# Nanobody variants against a bdelloid ADP-ribosyltransferase

Target, an NAD(P)(+)–arginine ADP-ribosyltransferase from Bdelloidea: MNEFDEAIEKLDIDNELQSLAMELEREGLKLGKRTEAEILINELHTLRGATPDKMGQGCLRLYSMQTFLYPQLNQFLREGDRTKIETYKPFVRLLCYYFNHPASIEVHSMEVYRGMNLSLSMINAYRKATESGISFRWAGFSSTSKNREFAEDFNTNTFFIMQLKKIYSRDKKAIDISIYSEFPEEEEVLLKPGVEFTVEKVKYDDRKKKHYIYLNVYI

Starting nanobody: QVQLQESGGGLVQPGGSLRLSCAASGSPVSKLNNGWYRQAPGKQREQVATIGRGGSIYYADSVKGRFTISRDNAKNTVYLQMNSLKPEDTAVYYCNAEEYLDEDVFEASWGQGTQVTVSS

This is the structural model for those sequences.
Amino acid sequence: MNEFDEAIEKLDIDNELQSLAMELEREGLKLGKRTEAEILINELHTLRGATPDKMGQGCLRLYSMQTFLYPQLNQFLREGDRTKIETYKPFVRLLCYYFNHPASIEVHSMEVYRGMNLSLSMINAYRKATESGISFRWAGFSSTSKNREFAEDFNTNTFFIMQLKKIYSRDKKAIDISIYSEFPEEEEVLLKPGVEFTVEKVKYDDRKKKHYIYLNVYI
Amino acid sequence: QVQLQESGGGLVQPGGSLRLSCAASGSPVSKLNNGWYRQAPGKQREQVATIGRGGSIYYADSVKGRFTISRDNAKNTVYLQMNSLKPEDTAVYYCNAEEYLDEDVFEASWGQGTQVTVSS
């Protein structure tokens, strides 16, 4: 269980949403993205007094919007910068809460895809990991797709082929969020922060100039 | 690979103090995200305190003002000073370390746990 899976009933939701709205305004000004901040704050205010289910759905919608929110949230998660913990903690907790809500569309064992541009050093790290058997984790939320053609069309130097494997856990680590996405054809599957994976193999396709990295992901 | 060894747990009366230690090997603690977690019987493991590789510190609301996390780079050790202990603090306390391959991907390591019991 990651650090953001604390029980939702321990949150003072209305106070946390107020604090988040204030911090989004501050971040929007700092980043020169006031319009995006206003959109986010308005959506956040519609969640006041909502049921936990509707709050989780609202958080998914906010996360999926083309704003500074998801890049900043994932940067916070990746850097472990605890000076921003009070800014993003409530949002991450609500989002992680929704992963386990009965209304979430759980993803079971299947194959999902993601294109990325990786440095040569990182590609080599994945290649070395095929021999170690060591498990790794992603620090942030990971966006993937059920649609291989769509995901591969981004023309990146690396393509992840991820075998999702359901393990012994009541914790849902992968959910289908396509109904909340601005791009439903993406068939997006969102992976929770801290999801564990191992590297099965790394292949290079010289014709496509693309590395194919095969992962086992434990959901 | 980072290896962690916890010590300093025990039995203490309410209002008392304990200091937990987590000795790390395999990587300098200054390059790790370190944390203390706890798990009470029948409950899920919860985050207590963390100290990031950049030095930022977090405390769970339930321990703020009573617990202090710190790091001694020379001894490669992370500490949790626990003051004003309450029966609700009774749990197995686990040390955690995260060592990053890059910004996004990390390997997590856990200690074996040390029991803290607060009772009269």

Numbering is sequential along each chain, and residues belong to the binder unless assigned to the target. All structures and binding effects here, however plausible, are computed rather than measured.

The site has two main parts. CDR3 runs along the target strand carrying Phe136, Arg137 and Trp138, and reaches nearby Met122 and Arg78. CDR2 faces the target's polar stretch from Gly80 to Lys89. Each variant is compared with the parent sequence, the best design so far.

## 1. T50D/S56P

With T50D/S56P, predicted association with the target deteriorates. In CDR2, Asp50 turns a hydrogen bond to target Arg82 into a salt bridge. Pro56 still rests against that arginine but loses serine's hydrogen bonds to the target backbone. Proline may also strain the loop, though either change could be responsible.

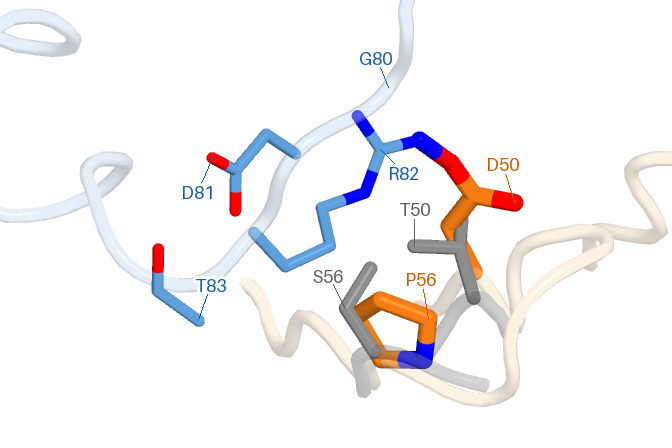
T50D/S56P near target Gly80 and Arg82, with old side chains gray, new ones orange and target residues blue. The close-ups each come from a single predicted structure, whose polar contacts are dashed; the text goes by what most predictions agree on, which may be fewer bonds.

## 2. D104E/F106D

Predicted affinity after D104E/F106D: greatly reduced. No reliable bound model emerges. In the parent sequence, Asp104 and Phe106 pair their backbones with target Ala139 and Arg137, respectively, and Phe106 lies across target Arg137 to Ala139. A small, charged aspartate probably covers that surface poorly, and the longer Glu104 may add to the cost.

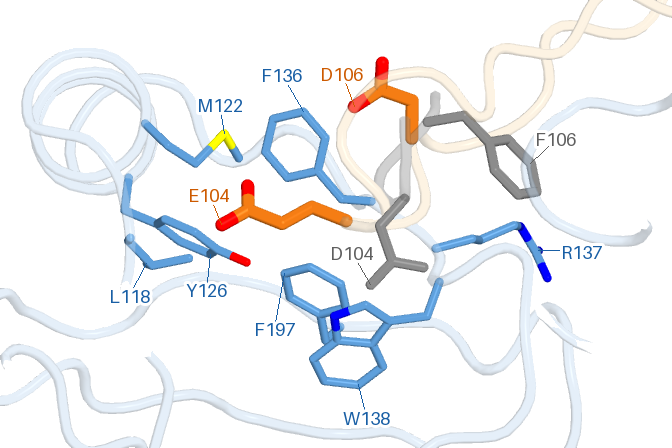
D104E/F106D laid onto the parent's pose, near target Phe136, Arg137 and Trp138.

## 3. R53Y/S56R

Following R53Y/S56R, modelled binding is much weaker, and the placement becomes uncertain. Arg53 only grazes target Arg78 and Glu79 in the parent, while Ser56 sits against target Arg82. An arginine at 56 could bring crowding and charge repulsion, but Tyr53 cannot be excluded.

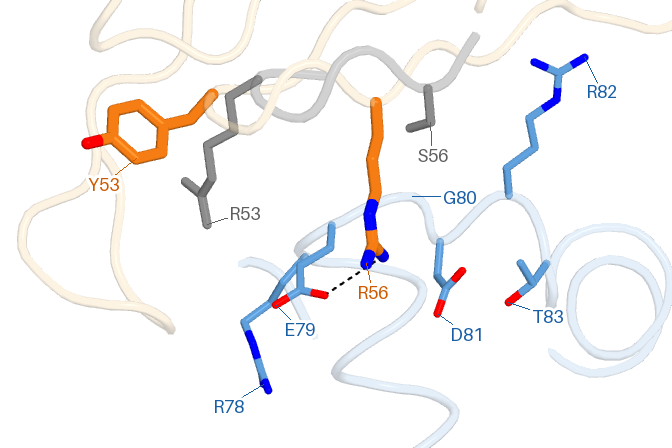
R53Y/S56R near target Arg78, Glu79 and Arg82.

## 4. E103D/F106Y

Introduced into the binder, E103D/F106Y improves predicted affinity. Tyr106 keeps phenylalanine's packing and backbone bond along the target strand, and Asp103 remains marginal to target Arg78. Asp104 gains contact with target Trp138, while Ser56 loses its bonds to the target backbone. CDR3 may be seated better, though the contacts favor neither change as the cause. This becomes the parent sequence.

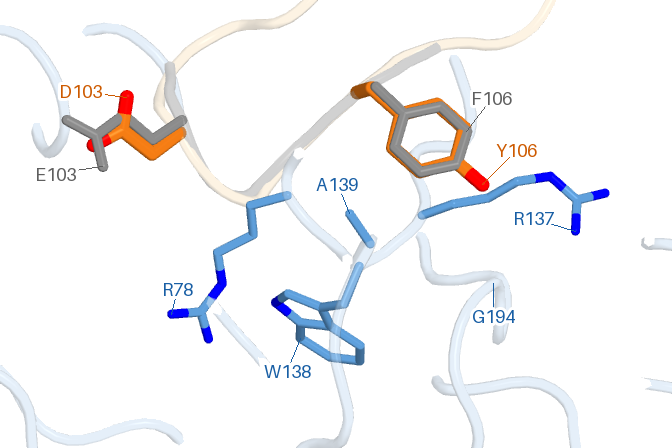
E103D/F106Y near target Arg78, Arg137 and Trp138.

## 5. D103K/E107Q

With D103K/E107Q, computed association deteriorates sharply, leaving no dependable complex. Asp103 lies at the fringe near target Arg78, and Glu107 rests on target Ile134 and Phe136. Both changes make CDR3 less negative, which plausibly suits an arginine-bearing surface poorly.

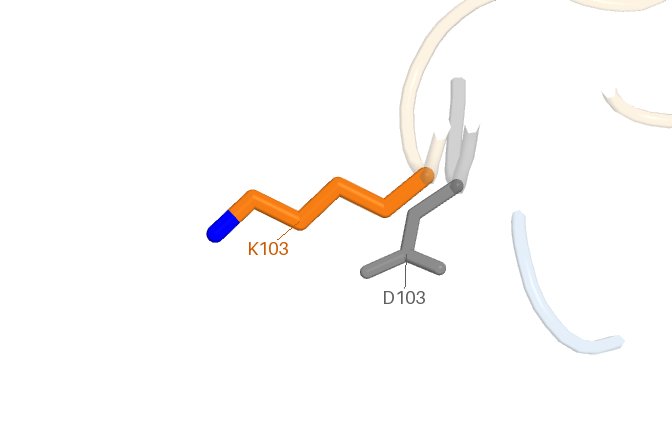
D103K, with no target residue close enough to be drawn.

## 6. Y58S/A108Y

Predicted affinity after Y58S/A108Y: reduced. Tyr58 lies against target Glu3, Ile85 and Lys89 and hydrogen-bonds to the lysine, whereas Ser58 holds no lasting contact. Tyr108 adds packing on target Arg137, apparently too little to compensate.

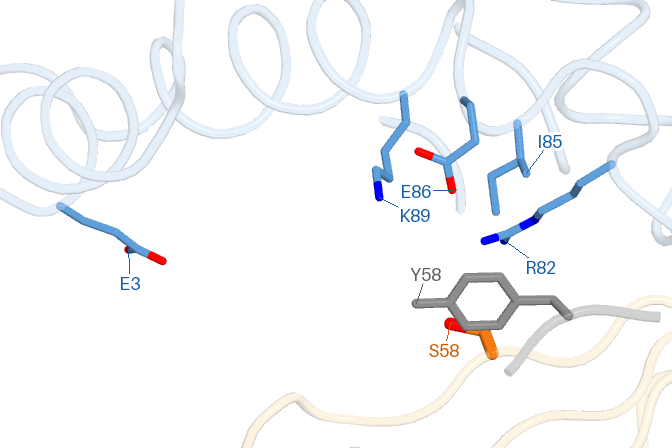
Y58S near target Glu3, Ile85 and Lys89.

## 7. Y100F/A108E

Following Y100F/A108E, modelled binding is enhanced. Phe100 meets target Ala139 as tyrosine did. Where Ala108 scarcely reached target Arg137, Glu108 lies along it and forms a salt bridge. That charge pair is the likelier explanation, although it is not tested alone. This becomes the parent sequence.

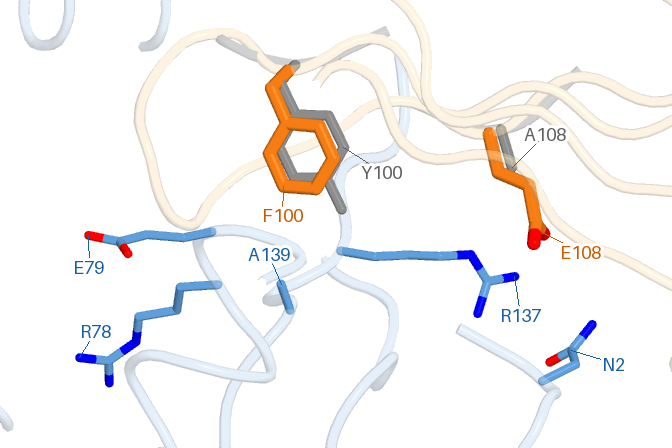
Y100F/A108E near target Arg137 and Ala139.

## 8. S56D/E98H

S56D/E98H gives a predicted affinity that is roughly conserved. Ser56, which again bonds to the target backbone in this parent, gives way to an aspartate close to the like charge of target Asp81. His98 drops glutamate's hydrogen bond to the backbone of target Met1. The contacts look poorer and do not explain the tolerance. The parent stays.

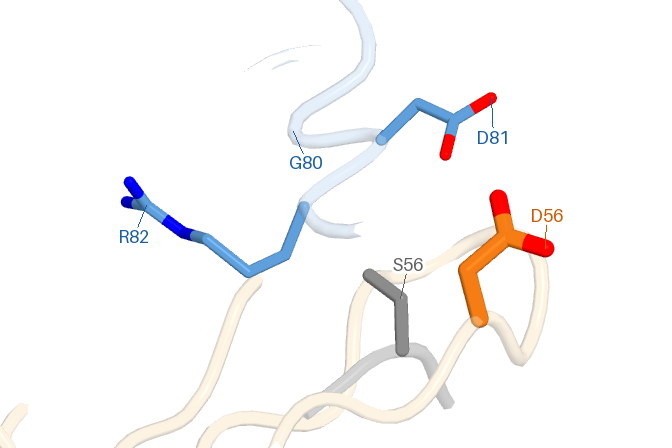
S56D near target Gly80, Asp81 and Arg82.

## 9. S56N/D102N

With S56N/D102N, predicted association seems to hold. Asn56 trades serine's contacts for a hydrogen bond to target Asp81, and framework Gln47 loses its bond to target Glu3. Asn102 rests on target Met122 as aspartate did, suggesting that this contact needs no charge. The parent stays.

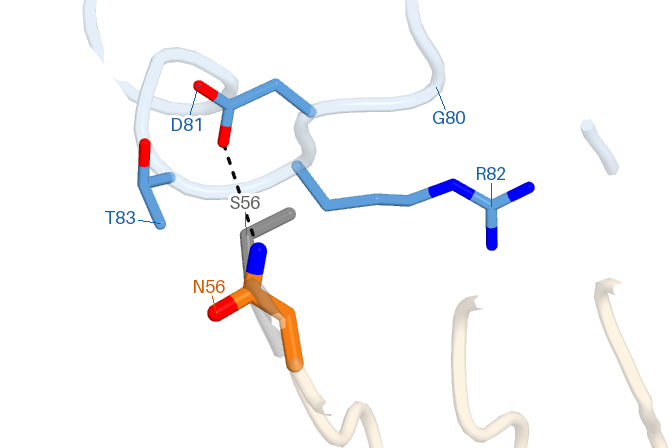
S56N near target Asp81 and Arg82.

## 10. R53N/D102F

Predicted affinity after R53N/D102F: greatly reduced. Asn53 remains peripheral. Phe102 leaves target Met122 for target Ala125 and Tyr126, Asp103 moves onto the methionine, and framework contacts with target Asn2 and Glu3 disappear. The ring finds hydrophobic partners, but possibly by pulling CDR3 out of position.

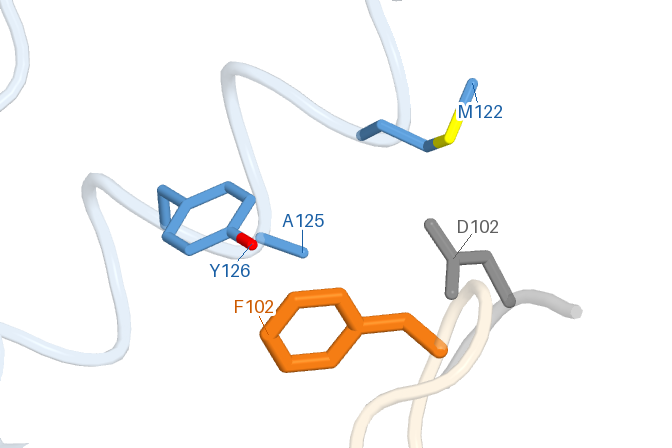
D102F near target Met122, Ala125 and Tyr126.

## 11. L101E/D102I

Following L101E/D102I, computed binding falls steeply, with no trustworthy bound arrangement. Leu101 normally covers target Met122 and Phe136, a nonpolar patch where burying glutamate would be costly. The branched Ile102 may also fit beside the methionine less well than aspartate.

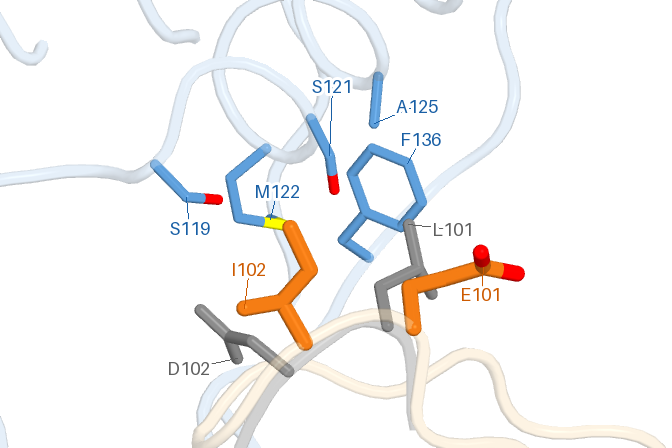
L101E/D102I laid onto the parent's pose, near target Met122 and Phe136.

## 12. D104E/E108Q

D104E/E108Q gives a predicted affinity that is compromised. By now, Asp104 forms a salt bridge with target Arg78, touches target Trp138 and hydrogen-bonds to the backbone of target Ala139 and Gly140. Glu104 keeps only the backbone pairing with the alanine and packing on the arginine, suggesting that it is too long. Gln108 reduces the salt bridge with target Arg137 to a hydrogen bond, so both sites may contribute.

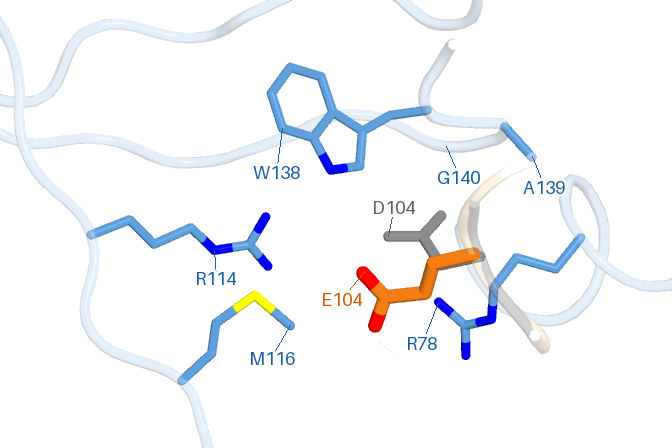
D104E near target Arg78, Trp138, Ala139 and Gly140.

## 13. E98I/D104L

With E98I/D104L, predicted association deteriorates severely, and no convincing complex forms. Leucine resembles aspartate in shape but cannot pair with target Arg78 or accept hydrogen bonds through its side chain. Ile98 likewise cannot bond to target Met1, but His98 lost that bond harmlessly, making position 104 the stronger suspect.

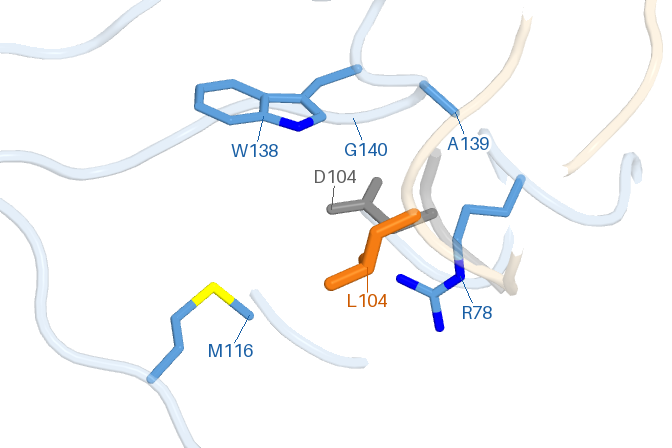
D104L near target Arg78, Ala139 and Gly140.

## 14. Y58N/D102E

Predicted affinity after Y58N/D102E: essentially unchanged. Asn58 gives up packing on target Glu3 and Ile85 but still bonds to target Lys89. Glu102 stays on target Met122 and adds a hydrogen bond to target Ser119. The binder shifts, gaining backbone bonds from Gly54 to target Glu79 and Arg82 while losing framework contacts, perhaps an even trade. The parent stays.

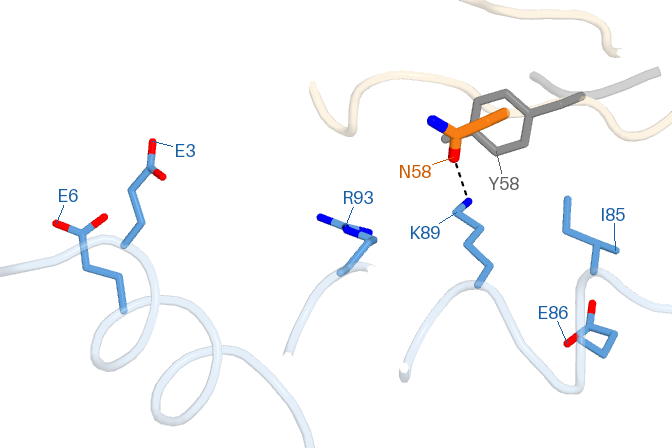
Y58N near target Glu3, Ile85 and Lys89.

## 15. F100W/L101F

Following F100W/L101F, modelled binding is greatly reduced, and the binder has no well-defined placement. Both side chains stay hydrophobic but grow. Their predecessors' spaces, against target Ala139 for Phe100 and target Met122 and Phe136 for Leu101, may leave too little room for one or both.

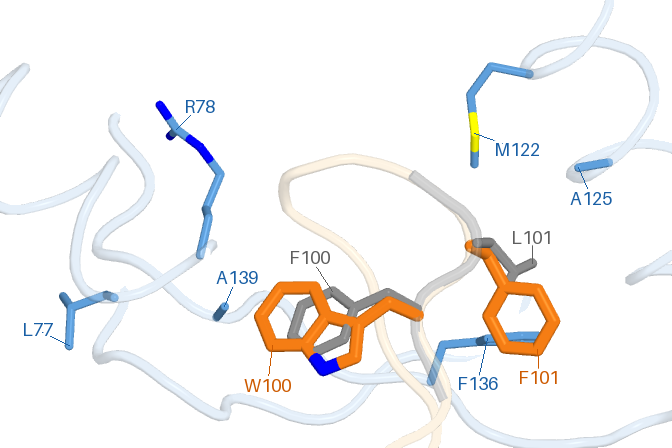
F100W/L101F near target Met122, Phe136 and Ala139.

## 16. I57L/Y58W

I57L/Y58W gives a predicted affinity that is about conserved. Leu57, like isoleucine, only brushes target Arg82. Trp58 exchanges tyrosine's contacts, including the bond to target Lys89, for packing on that arginine. Position 58 apparently accepts different ways of engaging the target. The parent stays.

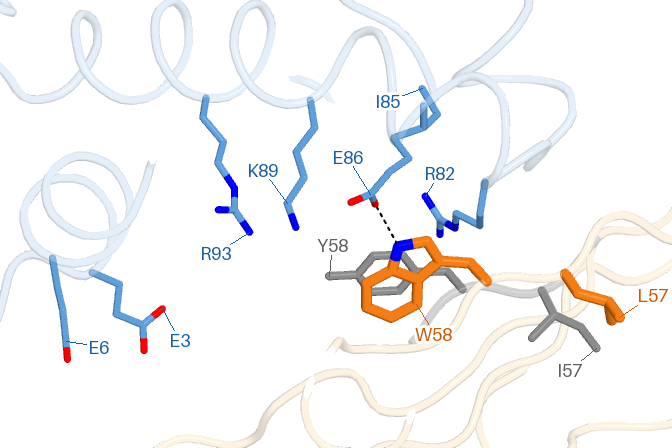
I57L/Y58W near target Arg82, Ile85 and Lys89.

## 17. G54N/D102N

With G54N/D102N, predicted association improves. Asn54 just reaches target Gly80 and Asp81, where glycine had no stable contact, and Asn102 stays on target Met122. Elsewhere, Thr50 bonds to target Arg82, Tyr58 leaves target Glu3 and bonds to target Glu86, and Tyr106 meets target Met1. D102N brought no gain alongside S56N, so Asn54 may be resettling CDR2, though it is never tested alone. This becomes the parent sequence.

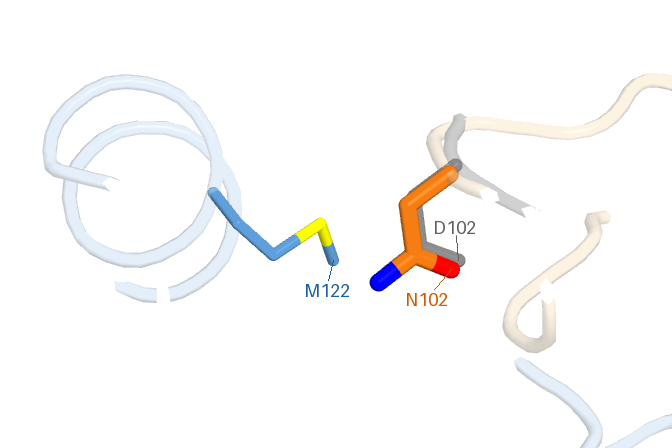
D102N beside target Met122.

## The resulting design

The best design carries G54N/Y100F/D102N/E103D/F106Y/A108E. It is predicted to bind far better than the starting nanobody, with a confidently modelled interface.

Final sequence: QVQLQESGGGLVQPGGSLRLSCAASGSPVSKLNNGWYRQAPGKQREQVATIGRNGSIYYADSVKGRFTISRDNAKNTVYLQMNSLKPEDTAVYYCNAEEFLNDDVYEESWGQGTQVTVSS

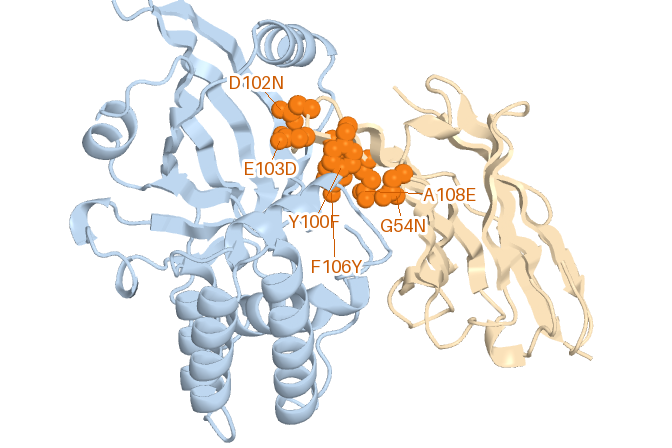
The final complex, with the target pale blue, the binder pale orange and side chains that differ from the start as orange spheres.

## What the target wants

The predictions favor a CDR3 paired backbone to backbone with target Arg137 and Ala139. They favor an aromatic at 106 over that strand, a short aspartate at 104 for target Arg78 and the neighboring backbone, and glutamate at 108 for target Arg137. Phe100 covers target Ala139, Leu101 and Val105 supply compact hydrophobic groups for target Met122 and Phe136, and Glu107 rests on target Ile134 and Phe136. Position 102 accepts Asp, Asn or Glu.

CDR2 appears more adaptable. Thr50 and a small polar residue at 56 suit the surface around target Arg82, and position 58 seems to need enough reach to stay in contact, as Tyr, Asn and Trp do.

Because changes come in pairs, the cautions are inferences. The predictions disfavor lengthening Asp104 or making it nonpolar, charging 101 or 106, enlarging 100 and 101 together, placing hydrophobic residues at 102, and removing the acids at 103 and 107 together. Proline or arginine at 56 and serine at 58 also appear only in variants predicted to bind more weakly.